Engineer: The target is a bacterial thioredoxin-dependent peroxiredoxin.

Target sequence: MKNSLSRFKPLALLLSWLPFANPAQAEALQVGQPAPRFELTAQDGAKIDLASRQGKGWTVLYFYPKAGTPGCTTQACAFRDAIEAIRRQNAEVYGISTDEVKDLLSFHQKHKLAFTLLSDPDAKVTEAYGVKMPVLKMAKRWTFIVDPSLIVRQIDNDVDPALDARKVAESLKKLQAMP

Starting minibinder: SEDEGLTDEEDQQKILRIMEKYIKEKELQEKLFKEYIKEQEEAGVSEEELEELREKLRQFQRLKKEFKDSYKDMQ

Folding the sequences together gives this model.
Amino acid sequence: MKNSLSRFKPLALLLSWLPFANPAQAEALQVGQPAPRFELTAQDGAKIDLASRQGKGWTVLYFYPKAGTPGCTTQACAFRDAIEAIRRQNAEVYGISTDEVKDLLSFHQKHKLAFTLLSDPDAKVTEAYGVKMPVLKMAKRWTFIVDPSLIVRQIDNDVDPALDARKVAESLKKLQAMP
Amino acid sequence: SEDEGLTDEEDQQKILRIMEKYIKEKELQEKLFKEYIKEQEEAGVSEEELEELREKLRQFQRLKKEFKDSYKDMQ
Repeated sequence: MKNSLSRFKPLALLLSWLPFANPAQAEALQVGQPAPRFELTAQDGAKIDLASRQGKGWTVLYFYPKAGTPGCTTQACAFRDAIEAIRRQNAEVYGISTDEVKDLLSFHQKHKLAFTLLSDPDAKVTEAYGVKMPVLKMAKRWTFIVDPSLIVRQIDNDVDPALDARKVAESLKKLQAMP
Repeated sequence: SEDEGLTDEEDQQKILRIMEKYIKEKELQEKLFKEYIKEQEEAGVSEEELEELREKLRQFQRLKKEFKDSYKDMQ
């Protein structure tokens, strides 16, 4: 009885900023679920609608934190160097970040990228895929493989930027060989 | 580049410093929360209440790990 409710009040203030809005299961996108739809602006100003991929081929969506950083540059260049092999597997690659269109165009031109970068400046698509960084309006480095019916078939949540493109190309072969 | 703002490299470093400060803060918060749970255990609160606190600690630890993984991604 001597340990009154007042002992809990100061620590309740300390606890008020614990995450309550992040239940472990409720927001995680899973393999077998429909890929969240979007329309985003590409580095060249074109509007890209994920729905337009339905029935056309596989879609690789790789999220990354910020154009121009070393890891993001390595990853983009690796995809550039692998893009023909990926396209031969009836697949297309889109890189998604919260960078503005202007910055994506500069990044795309500087590294002579041969695939589309998409701007998600409000992080709405990033959040819909469950890959928004805590606190920050930036994307985690996660890669999704989406089938021609727009269903998620692979999620890589531990991406090595130097190896991602190669792993994606290999994954596309394995996924397409499945009965 | 934006002459009014930071270069890509300066933007990255500013973000990394903010994330480092946040990580340090969360490590301190975790330490204090563990001490609080120990105090509640010594004060004889019910096992049900202790388990609720321990679950909140586990949720906090998962978020801290998630943020540390994001820090790695930012490099």

All structures and binding outcomes here are computed predictions, not measurements.

Relative to the start, is the F33L candidate a tighter or looser binder?

Analyst: Neither; predicted affinity is about the same. Binder Phe33, in helix 1, has no stable target contact, and leucine only grazes target Leu15 and Leu18. The start remains the incumbent.

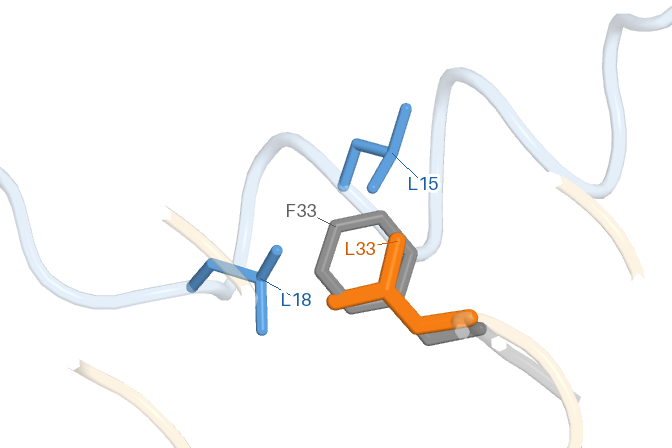
F33L near target Leu15 and Leu18, with the old side chain gray, the new one orange and target residues blue. Only one of the repeated predictions is pictured each time, with dashes for its possible hydrogen bonds; only those that persist from model to model count as bonds in the text.

Engineer: If built, would M74N beat the incumbent?

Analyst: Probably not; it is predicted to fall far short. Binder Met74, in helix 2, rests against target Lys66, Thr69 and Met138. With asparagine, no reliable pose emerges, suggesting that a short polar side chain cannot replace methionine's flexible, nonpolar packing.

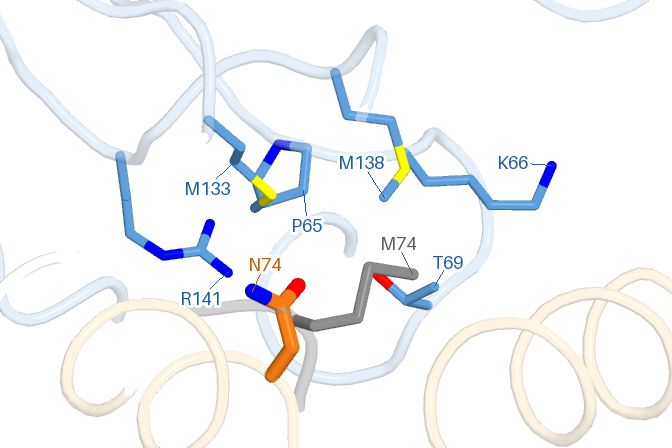
M74N overlaid on the earlier pose, with target Pro65, Lys66, Thr69, Met133, Met138 and Arg141.

Engineer: Suppose D11T and Q40K go in together. What happens to binding?

Analyst: Predicted binding decreases. In binder helix 1, Asp11 lies against target Lys66, while Gln40 has no consistent partner. The candidate's placement becomes uncertain. Losing negative charge beside a lysine may hurt, but neither replacement is isolated.

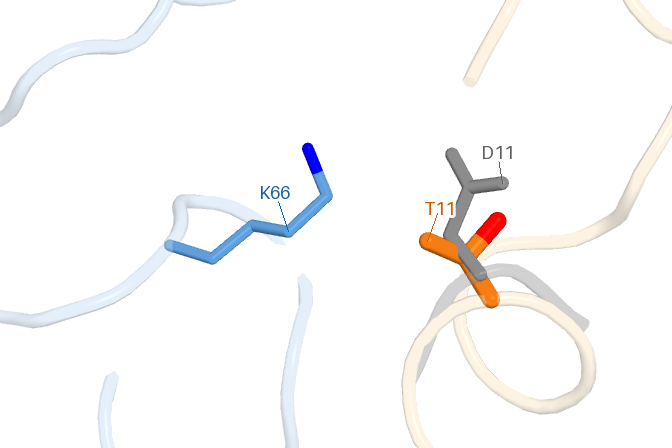
D11T beside target Lys66.

Engineer: True or false: Q75Y binds less well than the incumbent.

Analyst: True, far less well in the prediction. The binder's terminal loop residue, Gln75, forms a backbone-to-backbone hydrogen bond with target Gly71. Tyrosine leaves no dependable pose. It has the same backbone groups, so its bulky ring may be the obstacle.

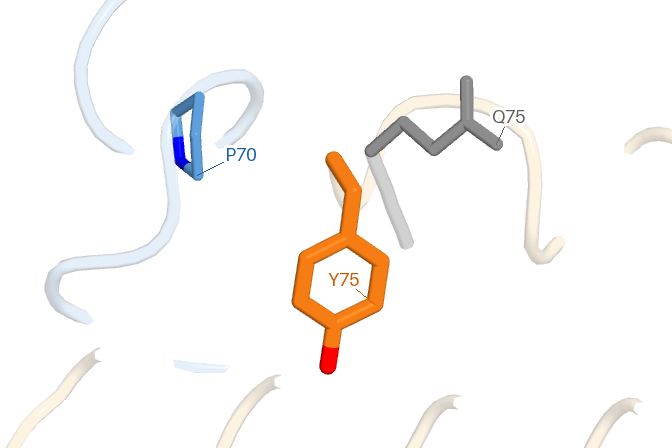
Q75Y beside target Pro70.

Engineer: Does E39D make this a weaker binder?

Analyst: Not weaker, just about equivalent as modelled. Binder Glu39, in helix 1, brushes target Arg7, whereas aspartate forms salt bridges with target Lys2 and Lys9. The pose shifts and trades contacts, with binder Ile18 gaining target Leu136 and binder Phe67 losing it. These changes may cancel, and the incumbent stays.

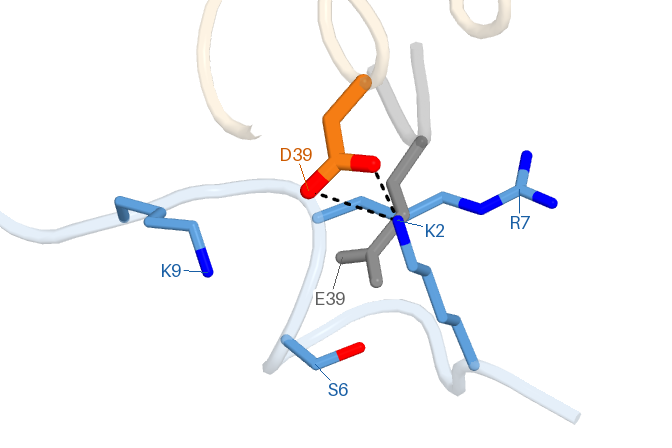
E39D with target Lys2, Ser6, Arg7 and Lys9.

Engineer: Is the candidate with Y22M and S70I tighter or looser?

Analyst: Much looser, by prediction. Binder Tyr22, in helix 1, meets target Val135, and binder Ser70, in helix 2, meets target Met133. The candidate cannot be placed confidently. Losing the ring, crowding position 70, or both could be responsible.

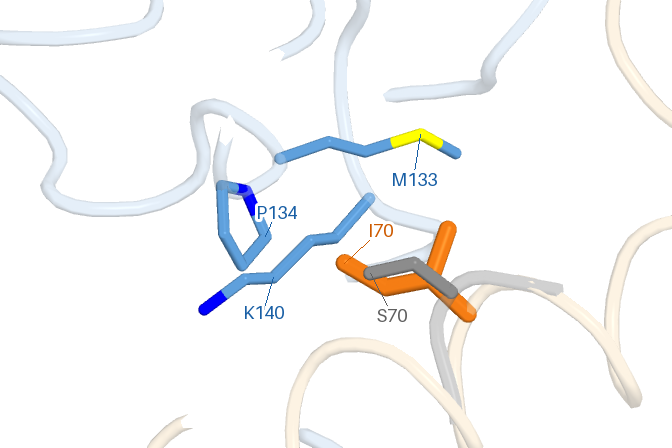
S70I overlaid on the earlier pose, with target Met133, Pro134 and Lys140.

Engineer: Would F67R outperform the incumbent?

Analyst: Probably not; expected binding is far weaker. Binder Phe67, in helix 2, covers target Pro134, Val135 and Leu136. Arginine yields no settled pose, plausibly because charge suits this hydrophobic loop poorly.

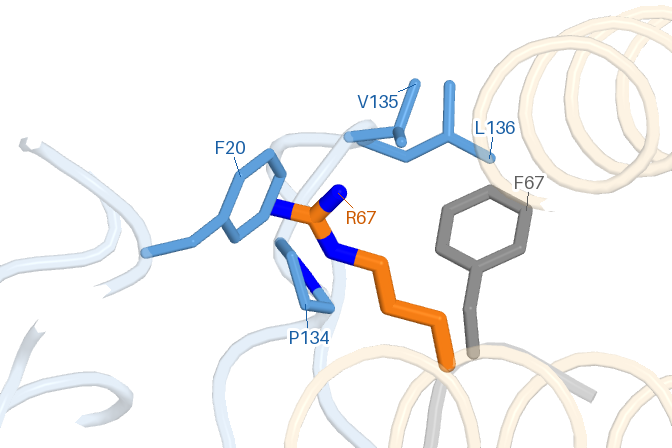
F67R with target Phe20, Pro134, Val135 and Leu136.

Engineer: What happens to binding with K26L?

Analyst: It drops sharply in the prediction. Binder Lys26, in helix 1, holds no steady target contact, yet leucine leaves the pose unresolved. The contacts don't explain this.

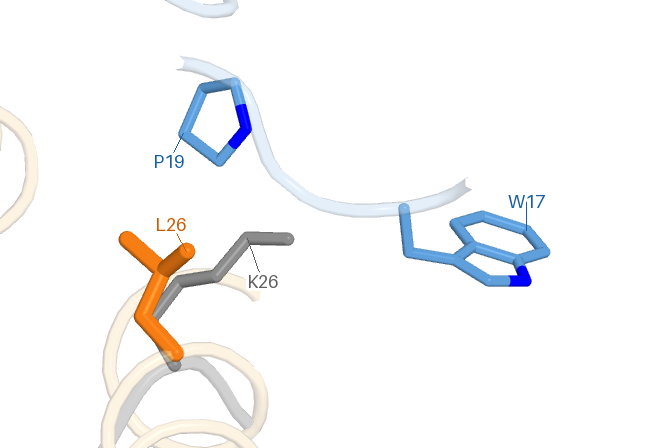
K26L near target Trp17 and Pro19.

Engineer: True or false: D8V no longer matches the incumbent's binding because it is weaker.

Analyst: False; it is predicted to bind better. Binder Asp8, in helix 1, touches target Gly68, and valine reaches Thr69 as well. Its nonpolar branches probably fit that loop better than a carboxylate does. D8V is carried forward in the new incumbent.

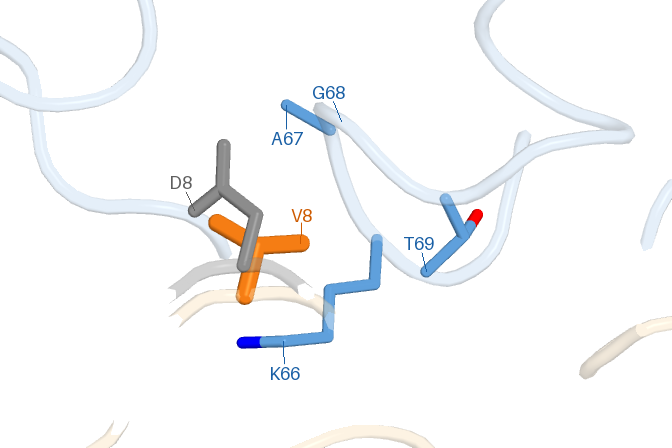
D8V with target Lys66, Ala67, Gly68 and Thr69.

Engineer: Can you tell me whether S70P weakens the binder?

Analyst: Yes, it is modelled as weaker. Proline keeps serine's contact with target Met133 and adds Pro65. However, the pose moves, separating binder Val8 from target Gly68 and binder Asp11 from target Lys66. Proline lacks a backbone amide hydrogen and may distort helix 2.

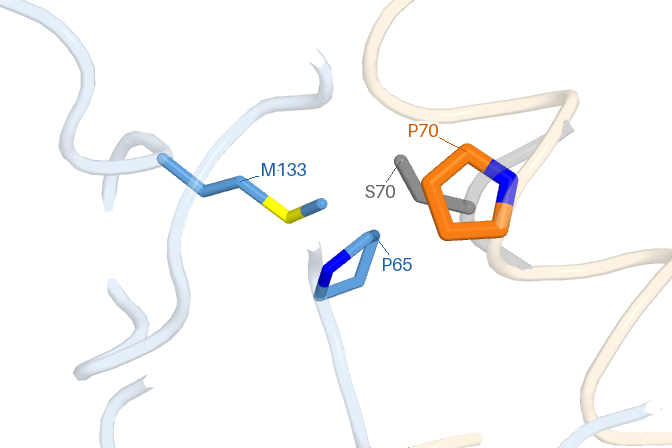
S70P with target Pro65 and Met133, the old binder overlaid on the new pose.

Engineer: Is E30T tighter or looser than the incumbent?

Analyst: Neither; computed affinity is similar. Neither side chain engages the target steadily from this helix 1 position. Elsewhere, packing is gained on target Leu11 and lost on target Phe20. The binder keeps Glu30.

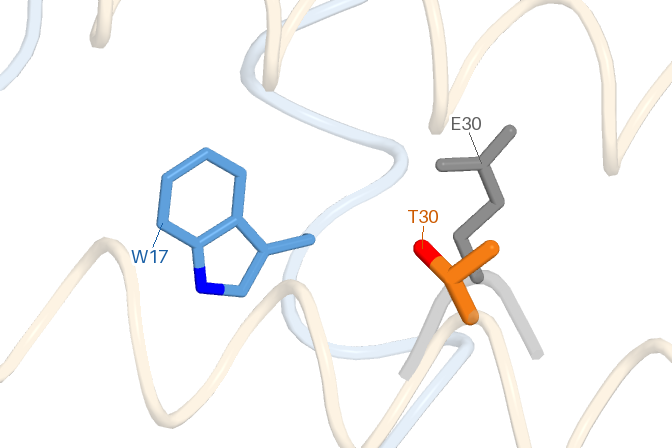
E30T near target Trp17.

Engineer: Assuming A43K were built, would it beat the incumbent?

Analyst: Probably not; it is expected to fall short. Neither alanine nor lysine makes a lasting target contact from this spot in helix 1, so the cause is unclear.

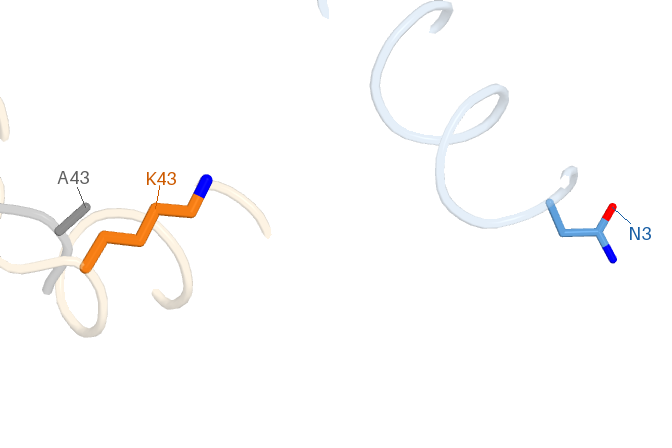
A43K near target Asn3.

Engineer: Say D11Q and F33L are introduced together. What does binding do?

Analyst: Predicted binding increases, and both enter the incumbent. Binder position 11 exchanges a salt bridge with target Lys66 for a hydrogen bond, still packing there. Binder position 33 goes from resting on target Trp17 to skimming Leu14. The pose shifts, bringing binder Met19 onto target Met133. F33L alone is neutral in the starting design, which hints at glutamine, but the background differs, so the credit stays with the pair.

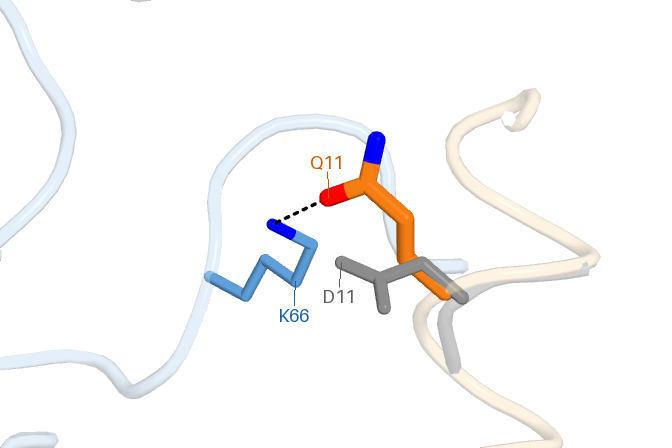
D11Q beside target Lys66.

Engineer: True or false: M19F binds less well than the incumbent.

Analyst: False; it binds about as well in the prediction. Both side chains reach from helix 1 to target Met133 and Leu136. Binder Ile15 also picks up target Leu136, but without evident benefit, so methionine stays.

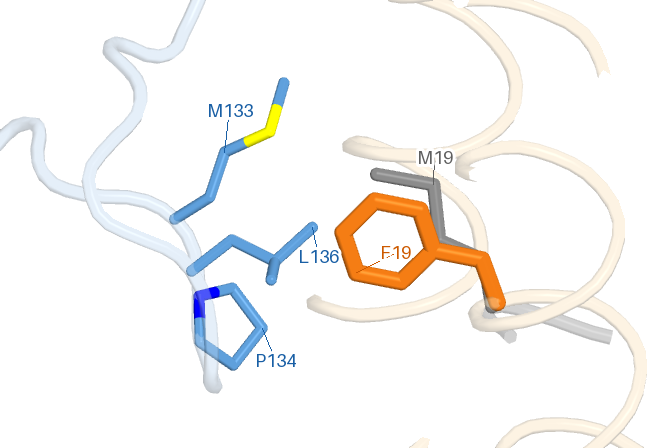
M19F with target Met133, Pro134 and Leu136.

Engineer: I wonder whether F60I makes a weaker binder.

Analyst: Not weaker; stronger, in fact, as modelled. Binder Phe60, in helix 2, lies against target Leu18, and so does isoleucine. The smaller hydrophobic side chain may fit more easily, though the unchanged contact doesn't show why. F60I joins the incumbent.

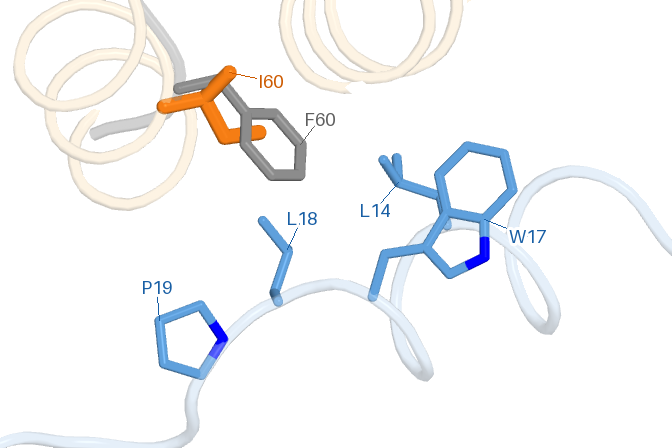
F60I with target Leu14, Trp17, Leu18 and Pro19.

Engineer: Relative to that, is M19L tighter or looser?

Analyst: Tighter, by prediction. Leucine retains target Leu136 but gives up Met133. The pose shifts, bringing binder Gln59 and Ile60 onto target Phe20 while releasing target Leu14, Trp17 and Leu18. Leucine's shorter reach may permit a better overall seating. This candidate becomes the incumbent.

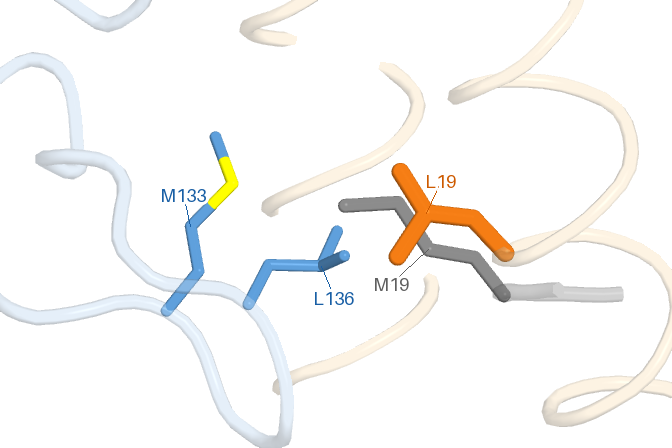
M19L with target Met133 and Leu136.

Engineer: Would an M74E candidate beat it?

Analyst: Probably not; predicted binding is far worse. Binder Met74 now nestles among target Pro65, Met133 and Met138, and glutamate gives no trustworthy pose. As with asparagine, a polar group seems ill suited to these nonpolar surroundings.

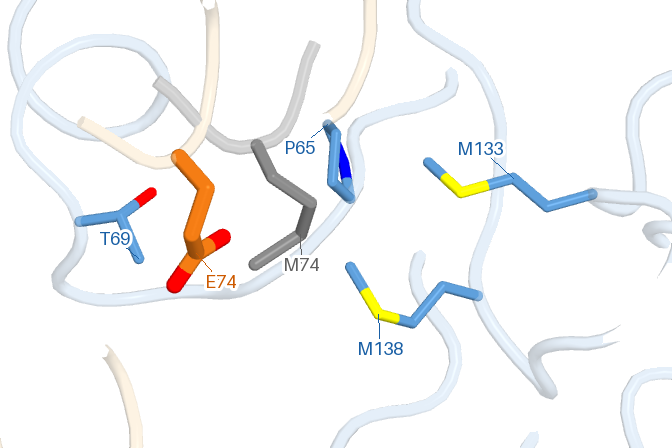
M74E with target Pro65, Thr69, Met133 and Met138.

Engineer: What happens to binding if V45S goes in?

Analyst: Computed binding stays put. This binder loop position has no persistent target contact with either side chain. The pose moves, trading target Phe20 for Trp17 and Leu18, apparently an even exchange. The binder keeps Val45.

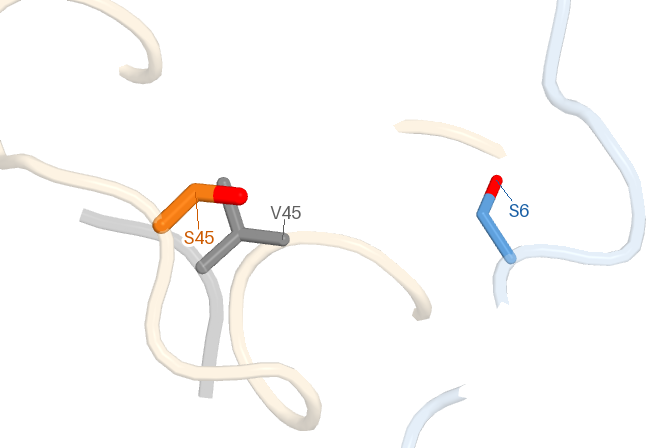
V45S near target Ser6.

Engineer: Which design is best overall?

Analyst: The incumbent carrying D8V, D11Q, M19L, F33L and F60I. It is predicted to bind far better than the start, with a confidently modelled interface.

Final sequence: SEDEGLTVEEQQQKILRILEKYIKEKELQEKLLKEYIKEQEEAGVSEEELEELREKLRQIQRLKKEFKDSYKDMQ

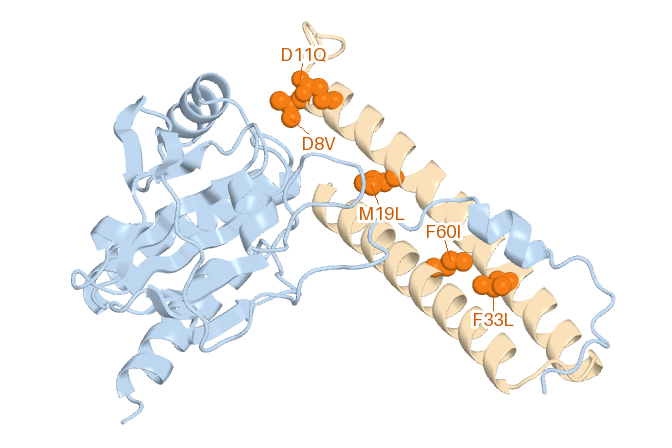
The final complex, with the target pale blue, the binder pale orange and side chains that differ from the start as orange spheres.

Engineer: What does this target want from a binder?

Analyst: The predictions favor nonpolar packing on the target loop from Met133 to Met138, supplied by binder Ile15, Leu19, Tyr22, Leu63, Phe67 and Met74. They also favor compact hydrophobic side chains at binder positions 8 and 60, with valine against target Gly68 and Thr69, and isoleucine against target Phe20.

Polar contacts surround that packing. Binder Gln11, favored together with Leu33, hydrogen bonds to target Lys66. Binder Asp73 and Gln75 make hydrogen bonds involving the backbone with target Arg141 and Gly71, respectively. Binder Glu66 and Lys72 form salt bridges with target Lys140 and Asp158, though no replacement tests them.

On the binder, the predictions argue against polar side chains at 74, arginine at 67, proline at 70, tyrosine at 75, and the pairs Y22M with S70I and D11T with Q40K. Positions without steady contacts also need care, since K26L and A43K lower predicted binding. Added salt bridges or packing bring no assured gain when the rest of the pose moves.